# Shaping a nanobody against MoaC

The target is the probable cyclic pyranopterin monophosphate synthase (MoaC) of Pyrobaculum aerophilum.

Target sequence: MIVDISKKPDVFRYARASANADVKKCNTAVAAKAATVASRYLPFLHPLPLSATAWCKDGKFYVEGIAHWQTGVEMDVLFGVLVGLLGSGAVKIENLRVEIKQKQTTPPIIENVNTSEAPITREGDLVASAYGRMKVVNLDIVKNPVEKGHPIYAAQTAAALNAKRLCELLGGPCPSVQHFKIEIITSDSVEVRTFIKARDITPAPEALFSAGVALLTIWDMIKKYEKDENGQYPYTYISELHLD

Starting nanobody, numbered sequentially along the chain: EVQLVESGGGLVQPGGSLTLSCAASGFTFSDNALAWYRQAPGKKRELVAGIYSGGSTVYMDSVKGRFTISRDNAKNSVYLQMNSLRAEDTAVYYCATGEYYDESFDYWGQGTLVTVSS

This is the structural model for those sequences.
């Protein structure tokens, strides 16, 4: 379910997300663009008029965003970081998290820092597997239906759909998906494993993307319960996301 | 002005029972999701049970079968029936709410202490 927000007032919404990754060149343009269209990919996100910017510093990739709107922007900027890193050629991503989210009466200053887009290379095996792990406070909520639906089943569906859609965001040749499999386990964390076979080009970025989308879909569906009393996520984050 | 007031905490023996109550005012109660959280000393605040505006419930695994969340929209109240209490249930219990269109619990009560001790 996309929650009914028809009575919710507009407020300035700010968020900054980050992740660690070792990439040669940061695709900040792709990250900022992806953040603005995140609601087309994460199935329960409300659309909103996001302004976003991205940058890299000291092995970290950042996206921040602002909107004067009814809903927060933290899931949109998290999605921007994920796509930006995949568009930068990352094969291992760590600590994808919300650094801060805020409601404000005036917008924060957002610097416009753009680097040129860098196309990713599609060299690699035609079979790819990825693993992701997300820390959550309320693991038991993930195992049960919430108002939006069942987090695990929704994540499986969102991942399968999105396994075919990364190239809409990155450009270039798209793998022809011949097989997709996903497994989600709730141990002491939420763990996801994706497996993709493709015909002509490596689906490695799609394996990572679908795993990340699964985790972000779960996060979005349970975020009401994950926030602390200050509206922050001190203990909820994607700790690792990598190719097998 | 949204207000939540918890009551019913206290000292109880292991295996005993308590009922927590949360009286709510300042919003359209029937439209809101309500939840009970708890925080033990030195631990993070965690969800115990939630009840949606439509009446659907969620529970943490360690309390399933022992605790029951319920709501009375006529009395603007949410309850937590706690049975078969254990020492590890010792915590401050908080009532929390958010409007049905809100994707956060923005309003919290002051908490009520539950101590389970022999």
């Amino acid at each position: 379910m996309i929650v009914d927000i028809s009575k919710k007032p507009d407020v300035f919404r700010y968020a900054r997300a980050s992740a660690n990754a070792d990439v040669k060149k940061c695709n900040t343009a792709v990250a900022a663009k992806a953040a603005t269209v995140a609601s087309r990919y994460l199935p329960f996100l409300h659309p909103l008029p996001l302004s976003a910017t991205a940058w890299c510093k000291d092995g970290k990739f950042y996206v921040e965003g602002i909107a004067h709107w009814q809903t927060g922007v933290e899931m949109d900027v998290l999605f921007g970081v994920l796509v930006g890193l995949l568009g930068s050629g990352a094969v291992k991503i760590e600590n994808l998290r919300v650094e801060i989210k805020q409601k404000q009466t005036t917008p924060p200053i957002i610097e416009n820092v753009n680097t040129s887009e860098a196309p990713i290379t599609r060299e690699g095996d035609l079979v790819a597997s990825a693993y992701g792990r997300m820390k959550v406070v309320n693991l038991d909520i993930v195992k049960n239906p919430v108002e939006k639906g069942h987090p695990i089943y929704a994540a499986q569906t969102a991942a399968a759909l999105n396994a075919k859609r990364l190239c809409e965001l990155l450009g270039g040749p798209c793998p022809s998906v011949q097989h997709f499999k996903i497994e989600i386990i709730t141990s002491d964390s939420v763990e996801v494993r994706t497996f993709i076979k493709a015909r002509d080009i490596t689906p490695a970025p799609e394996a990572l993307f679908s795993a990340g989308v699964a985790l972000l879909t779960i996060w979005d569906m349970i975020k009401k319960y994950e926030k602390d009393e200050n509206g922050q996520y001190p203990y909820t984050y994607i700790s690792e996301l990598h190719l097998d | 002005e949204v207000q939540l007031v918890e009551s019913g905490g206290g000292l109880v023996q292991p295996g005993g029972s308590l009922t927590l109550s949360c009286a709510a005012s300042g919003f359209t109660f029937s439209d809101n999701a309500l939840a009970w959280y708890r925080q033990a000393p030195g631990k993070k605040r965690e969800l115990v049970a939630g009840i949606y505006s439509g009446g659907s419930t969620v529970y943490m695994d360690s309390v399933k079968g022992r605790f029951t969340i319920s709501r009375d929209n006529a009395k603007n109240s949410v309850y937590l029936q706690m049975n078969s209490l254990r020492a590890e249930d010792t915590a401050v219990y908080y009532c929390a709410t958010g409007e049905y269109y809100d994707e956060s619990f923005d309003y919290w009560g002051q908490g009520t202490l539950v101590t389970v001790s022999s």

However plausible they look, the structures and binding effects described here are computed predictions, and none has been measured.

## The binding loops and the target's Lys224 and Tyr225

So, E99S+S104Y: good idea or bad idea for binding? Bad idea; predicted binding drops. Both mutations lie in CDR3, the nanobody's third binding loop, where one removes a negative charge and the other adds an aromatic ring. Neither this variant nor the starting design can be placed reliably on the target, so no contact explains the drop. The start remains the running best.

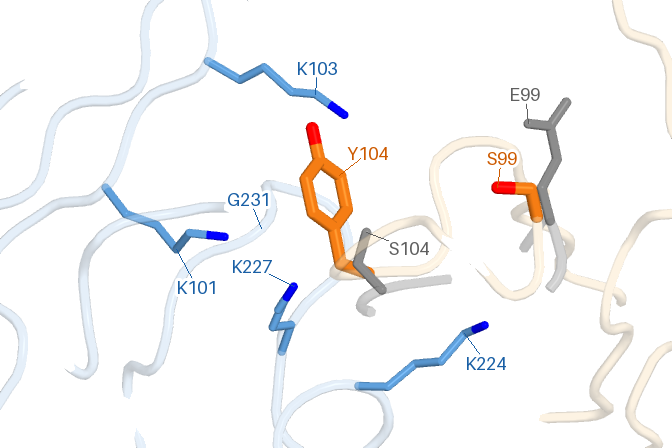
S104Y and E99S with target Lys103, Lys224 and Lys227; in close-ups, old side chains are gray, new ones orange and target residues blue. Only one of the repeated predictions is pictured each time, with dashes for its possible hydrogen bonds; the text counts only contacts that most of the models share.

Would A33D+V58L leave the nanobody binding any differently from the running best? Yes, far more strongly in the prediction, and both mutations are kept. The binder now settles into a definite position. In CDR1, Asp33 forms a salt bridge with target Lys224, despite lying near the target's like-charged Glu147. In CDR2, Leu58 rests against target Tyr225. Charge pairing and a longer hydrophobic side chain plausibly suit these adjacent helix residues, but this round cannot divide the credit.

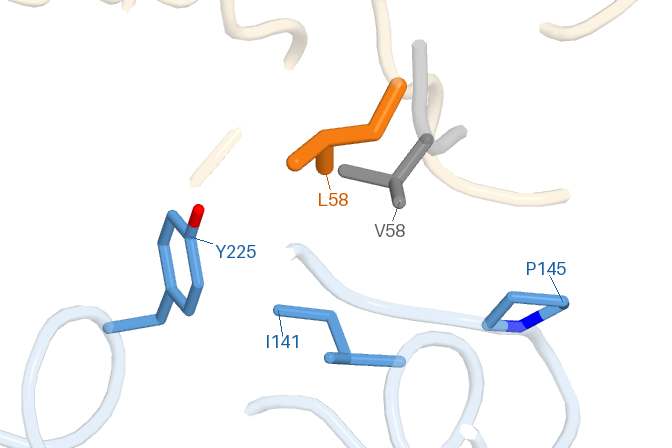
V58L with target Ile141, Pro145 and Tyr225.

How should Y100P be ranked against the running best? Level with it in predicted binding, so it is not adopted. The CDR3 tyrosine only grazes target Val3, Asp4, Lys7 and Lys224, and proline only grazes target Lys8. A large side chain so loosely engaged probably has little to lose.

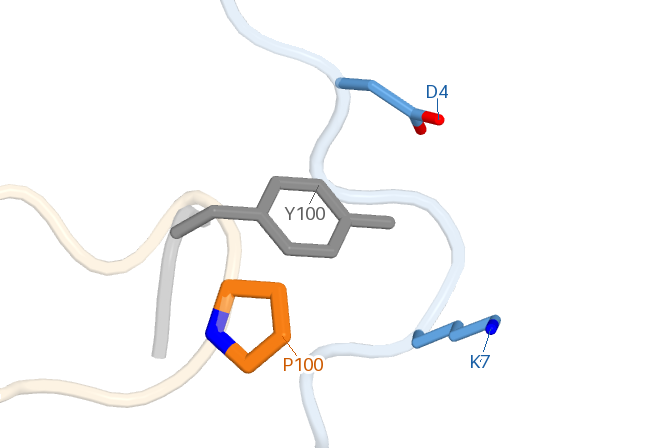
Y100P with target Asp4 and Lys7.

Is D31E+Y52W+G98D+Y100P a good idea or a bad one? Neither, really. Predicted binding holds steady, and the running best stays. In CDR3, Asp98 gains a salt bridge to target Lys224, while in CDR1, Glu31 loses the one aspartate makes to target Lys7. Trp52 in CDR2 preserves the hydrogen bond to target Tyr225, and Pro100 makes no lasting contact. Gain and loss may cancel.

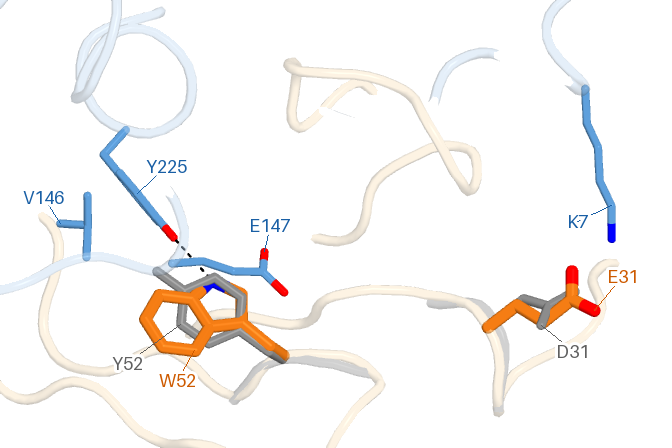
Y52W and D31E with target Lys7, Val146, Glu147 and Tyr225.

## CDR2, CDR3 and the target loops around Pro145 and Lys227

Would D31E+S56Y+T97R+S104Y change how well the nanobody binds? No, essentially no change is predicted, and it is set aside. The binder's Tyr56 reaches target Pro145 and Val146, which serine does not, and its Tyr104 extends from target Lys227 to Glu229 and Gly231. Glu31 keeps the bridge to target Lys7, while Arg97 finds no partner. However, the binder's Asp102 and Glu103 lose bridges to target Lys8 and Lys148, perhaps offsetting the added packing.

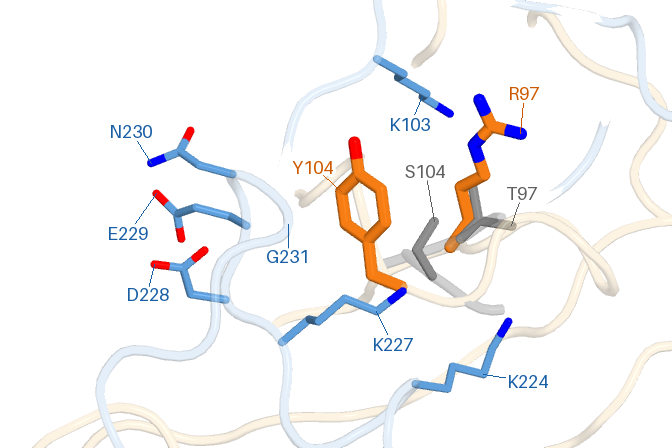
S104Y and T97R with target Lys227, Glu229 and Gly231.

Where does G50A+S56W+S104Y rank against the running best? Below it in predicted binding, so it is dropped. Trp56 lies against target Pro145 and Val146, Tyr104 hydrogen-bonds to target Lys103, and Ala50 in CDR2 brushes target Tyr225. Meanwhile, the binder's Asp33 and Leu47 lose their packing against target Lys224 and Ile141. New contacts need not add up to a better interface, and no single mutation can be blamed here.

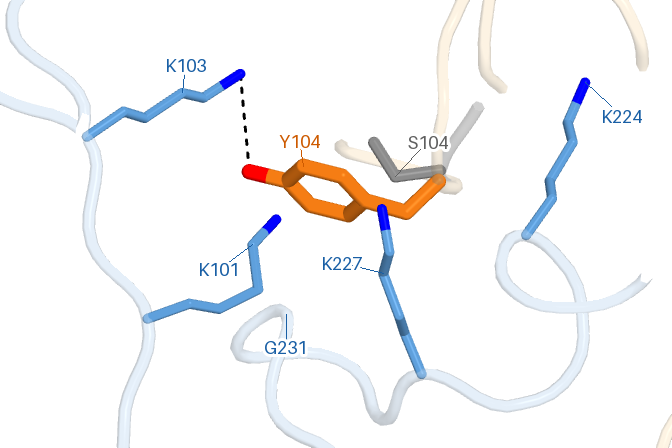
S104Y with target Lys103, Lys227 and Gly231.

And G50S+S56Y+S104Y: good idea or bad? Neither; computed binding holds steady, and nothing is carried forward. Ser50 hydrogen-bonds to target Tyr225, Tyr56 to the backbone of target Pro145, and Tyr104 to the backbone of target Glu229 and Gly231. The binder's Glu103, though, loses its salt bridge to target Lys223. New hydrogen bonds also replace bonds to water, which may limit their value.

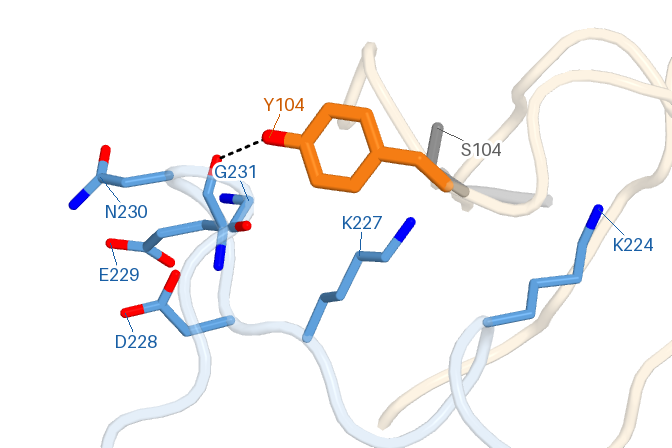
S104Y with target Lys227, Glu229, Asn230 and Gly231.

Would T97R+G98D+E99S+S104Y bind any differently from the running best? Yes, slightly more strongly by prediction, and this CDR3 is carried forward. Asp98 forms a salt bridge with target Lys224, where glycine offers nothing. Tyr104 hydrogen-bonds to target Lys103 and spreads along the target loop from Lys227 to Gly231. Arg97 and Ser99 make no lasting contact. E99S+S104Y, unfavorable in the starting design, now belongs to a favorable set, so a mutation is best judged together with its surroundings.

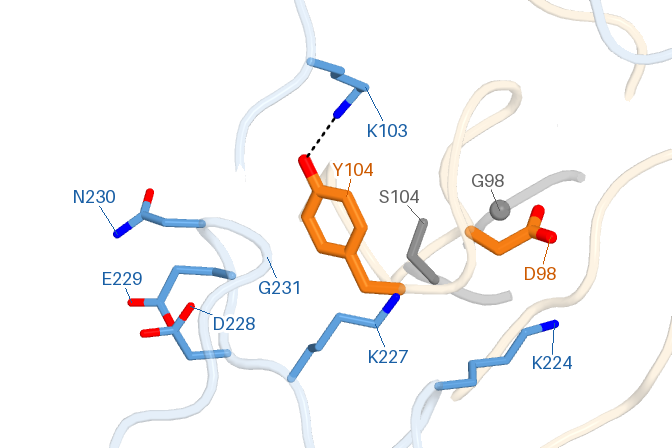
S104Y and G98D with target Lys103, Lys224 and the loop from Lys227 to Gly231.

## CDR1, CDR3 and the target's N-terminal stretch

How should D31E+N32Y+Y100G be ranked against the running best? Below it, according to the prediction, and it is discarded. In the running best, Tyr100 now leans on target Pro9 and hydrogen-bonds to the backbone of target Lys7. Glycine gives up both contacts, Glu31 loses the bridge to that same lysine, and Tyr32 in CDR1 engages nothing. Glycine may also loosen the loop, making it costlier to order on binding.

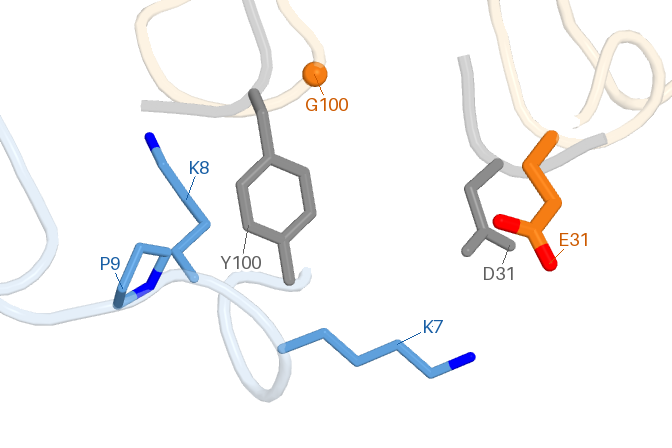
Y100G and D31E with target Lys7, Lys8 and Pro9.

Now D31G+Y52H+Y100E: good idea or bad idea? Neither, really; modelled binding is about the same, and the running best stands. Gly31 gives up the bridge to target Lys7, but His52 hydrogen-bonds to target Glu147 as well as Tyr225. Glu100 trades the tyrosine's contacts for a bond from its own backbone to target Lys8. These polar contacts may make up for what is lost.

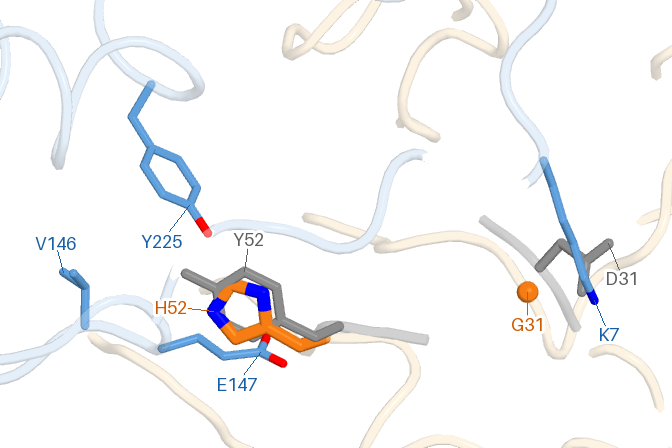
Y52H and D31G with target Lys7, Glu147 and Tyr225.

Would D31Y+Y100Q+Y101F alter binding? Yes, it is predicted to weaken it, and the set is left behind. In CDR3, Phe101 keeps the tyrosine's contacts with target Pro9, Val11, Arg13 and Lys103. The likelier costs lie elsewhere: Tyr31 offers target Lys7 a hydrogen bond in place of a salt bridge, and Gln100 merely skims target Lys8 and Pro9.

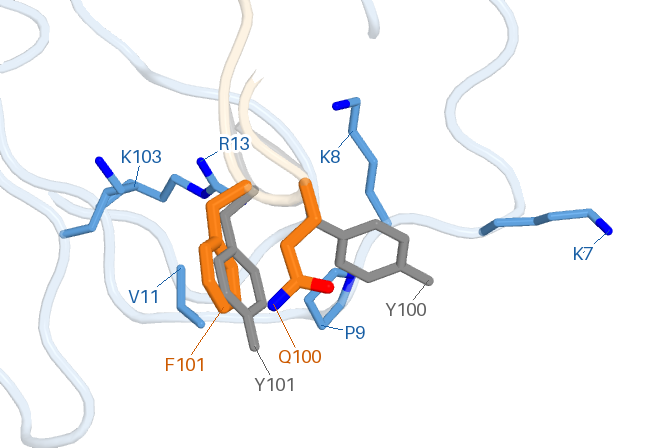
Y101F and Y100Q with target Pro9, Val11, Arg13 and Lys103.

Where does D31E+N32Y+Y100P stand beside the running best? Level with it in predicted binding, and it is not adopted. Pro100 loses the tyrosine's hold on target Lys7 and Pro9, and Tyr32 stays unengaged, but Glu31 keeps its salt bridge. This variant differs from the weaker D31E+N32Y+Y100G only at position 100, so proline serves better than glycine here, perhaps because it restrains the loop.

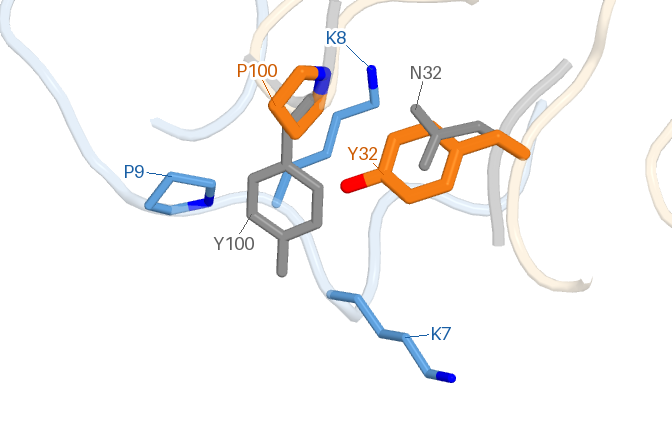
Y100P and N32Y with target Lys7, Lys8 and Pro9.

## The framework beside the target's Asp140 and Ile141

What about D31E+N32Y+M60A+Y100P: good idea or bad? Good idea; predicted affinity rises, and this becomes the running best. Only M60A separates it from the previous round, so that framework mutation earns the credit in this setting. Met60 rests against target Ile141, whereas Ala60 sits against target Asp140. The smaller side chain may let the framework settle differently: the binder's Tyr37, Lys44 and Leu47 gain contacts with target Tyr225, Val137 and Asn138, respectively. The gain comes even though Glu31 now only brushes target Lys7.

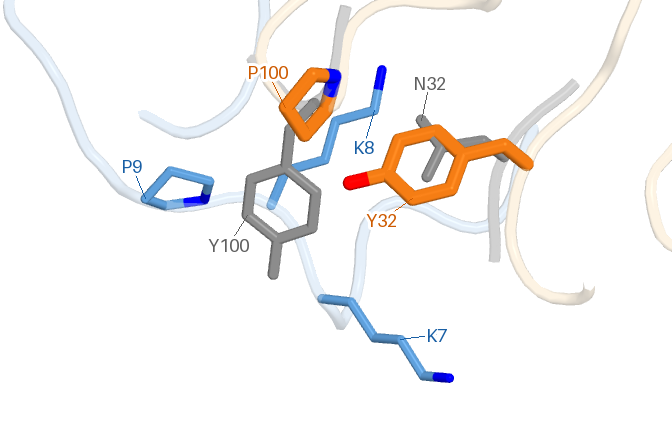
Y100P and N32Y with the target stretch from Lys7 to Pro9.

Would A60M+Y107S bind any differently from the running best? Yes, more weakly in the prediction, so it is not kept. Met60 touches more of the target than alanine does, reaching Asn138 and Ile141, but the binder's Tyr37, Lys44 and Leu58 lose contacts with target Tyr225, Val137 and Val146. Position 107 in CDR3 has no lasting target contact with either side chain, which makes the bulk of methionine the likelier cause.

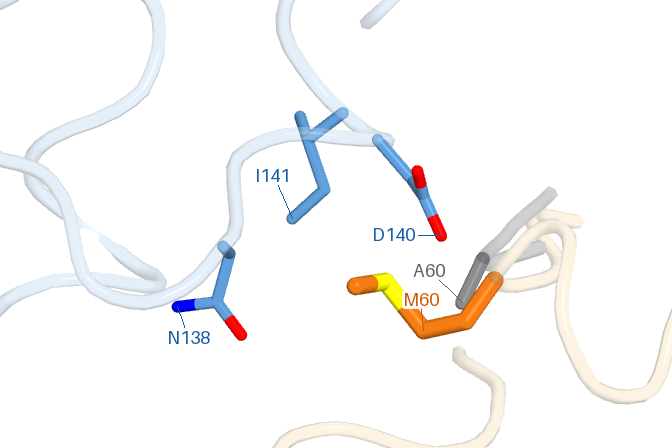
A60M with target Asn138, Asp140 and Ile141.

How should G54S+S56W+A60M be ranked against the running best? Above it in predicted binding, and all three mutations are carried forward. Two idle CDR2 positions now engage: Ser54 hydrogen-bonds to target Glu147, and Trp56 lays its broad ring across target Pro145, Val146 and Glu147. Glu31 also regains its bridge to target Lys7. The framework contacts that arrived with Ala60 disappear, so the CDR2 pair probably outweighs a cost from methionine.

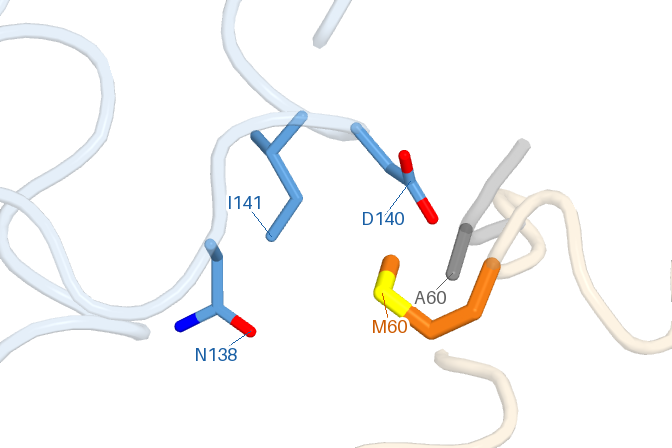
A60M beside target Asn138, Asp140 and Ile141.

## CDR2 at the target's Glu147, and the base of CDR3

So, G50A+S54G+W56R: good idea or bad idea? Bad idea; predicted binding falls sharply, and the running best stays. Gly54 has no hydroxyl to offer target Glu147, and Arg56 only skims the loop that tryptophan covers. Ala50 hardly reaches target Tyr225. A flexible positive side chain, even near a glutamate, apparently cannot make up for the lost ring and hydrogen bond.

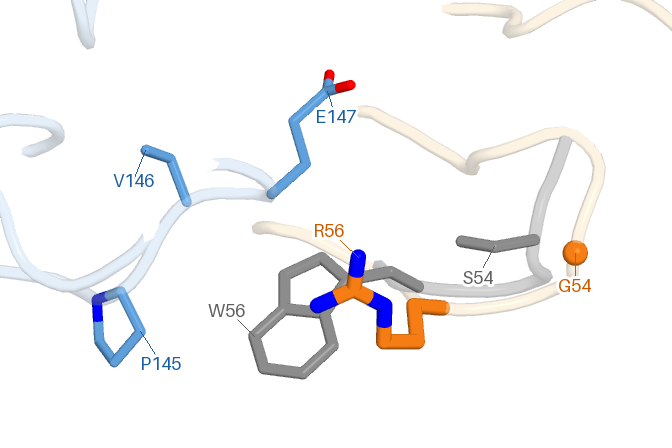
W56R and S54G with target Pro145, Val146 and Glu147.

Would G50A+S54G+W56Y bind any differently from the running best? Yes, more weakly by prediction, and it too is dropped. The hydrogen bond from Ser54 is again missing, but Tyr56 bonds to the backbone of target Pro145 and lies against Val146 and Glu147, while Ala50 meets target Tyr225. Only position 56 differs from the previous round, so the milder loss suggests that a large aromatic ring suits this loop.

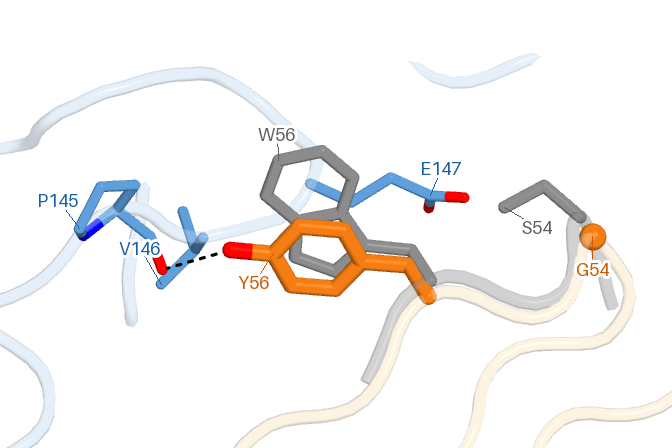
W56Y and S54G with target Pro145, Val146 and Glu147.

Where does Y107S alone rank against the running best? Level with it in computed binding, so Tyr107 stays. Neither side chain holds on to the target. This supports the inference that methionine drives the drop with A60M+Y107S, although the surrounding sequence now differs.

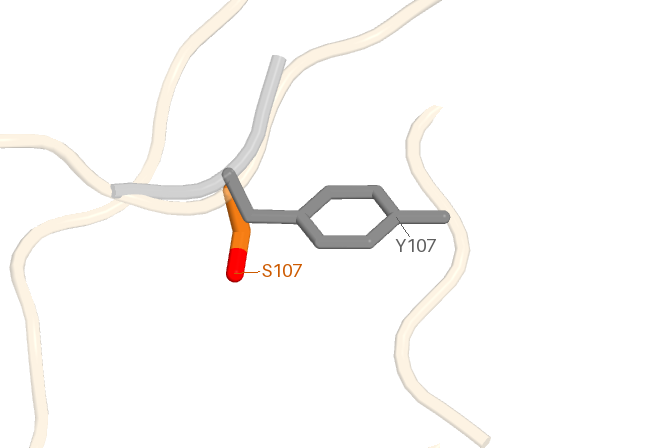
Y107S, with no target residue near enough to be drawn.

And G50A+S54G+W56H: good idea or bad? Bad idea; predicted binding falls steeply, and the variant is discarded. Neither His56 nor Gly54 keeps a hold on the target, and Ala50 only grazes target Tyr225. With the same companion mutations, histidine fares worse than tyrosine, probably because its smaller, more polar ring covers the target loop poorly.

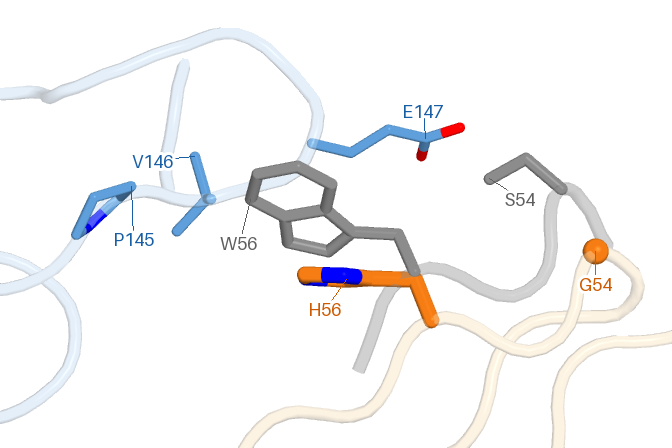
W56H and S54G with target Pro145, Val146 and Glu147.

## The whole interface

The best design overall comes from the G54S+S56W+A60M round. Relative to the start it carries D31E+N32Y+A33D+G54S+S56W+V58L+T97R+G98D+E99S+Y100P+S104Y, and it is predicted to bind far better, through a confidently modelled interface.

Final sequence: EVQLVESGGGLVQPGGSLTLSCAASGFTFSEYDLAWYRQAPGKKRELVAGIYSSGWTLYMDSVKGRFTISRDNAKNSVYLQMNSLRAEDTAVYYCARDSPYDEYFDYWGQGTLVTVSS

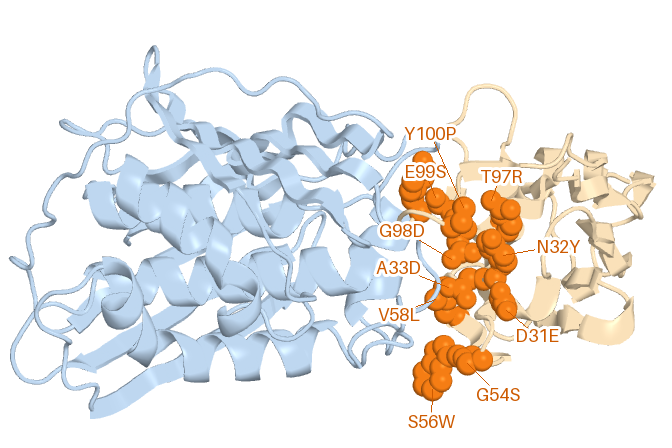
The final complex, with the target pale blue, the binder pale orange and side chains that differ from the start as orange spheres.

What, then, does this target want from a binder? The predictions favor acidic side chains facing its lysines: Asp33 and Asp98 at target Lys224, Asp or Glu at position 31 near target Lys7, Asp102 at target Lys101 and Lys227, and Glu103 at target Lys148 and Lys223. They also favor surrounding target Tyr225 with the binder's hydrophobic Leu47, Leu58 and Phe105, plus a hydrogen bond from position 52.

On the target's loops, the predictions favor broad rings: Trp56, accompanied by Ser54, across target Pro145 to Glu147, and Tyr104 along target Lys227 to Gly231. Most of these residues arrive in groups or are never varied, so their individual worth is inferred, and neither ring guarantees a gain.

The predictions argue against arginine or histidine at binder position 56 and against glycine at 100. Ala50 is suspect, since it appears only in weaker variants, though never alone. At position 60, alanine beats methionine in the one direct comparison, even though the final design carries methionine, so avoid adding bulk merely to touch more of the target.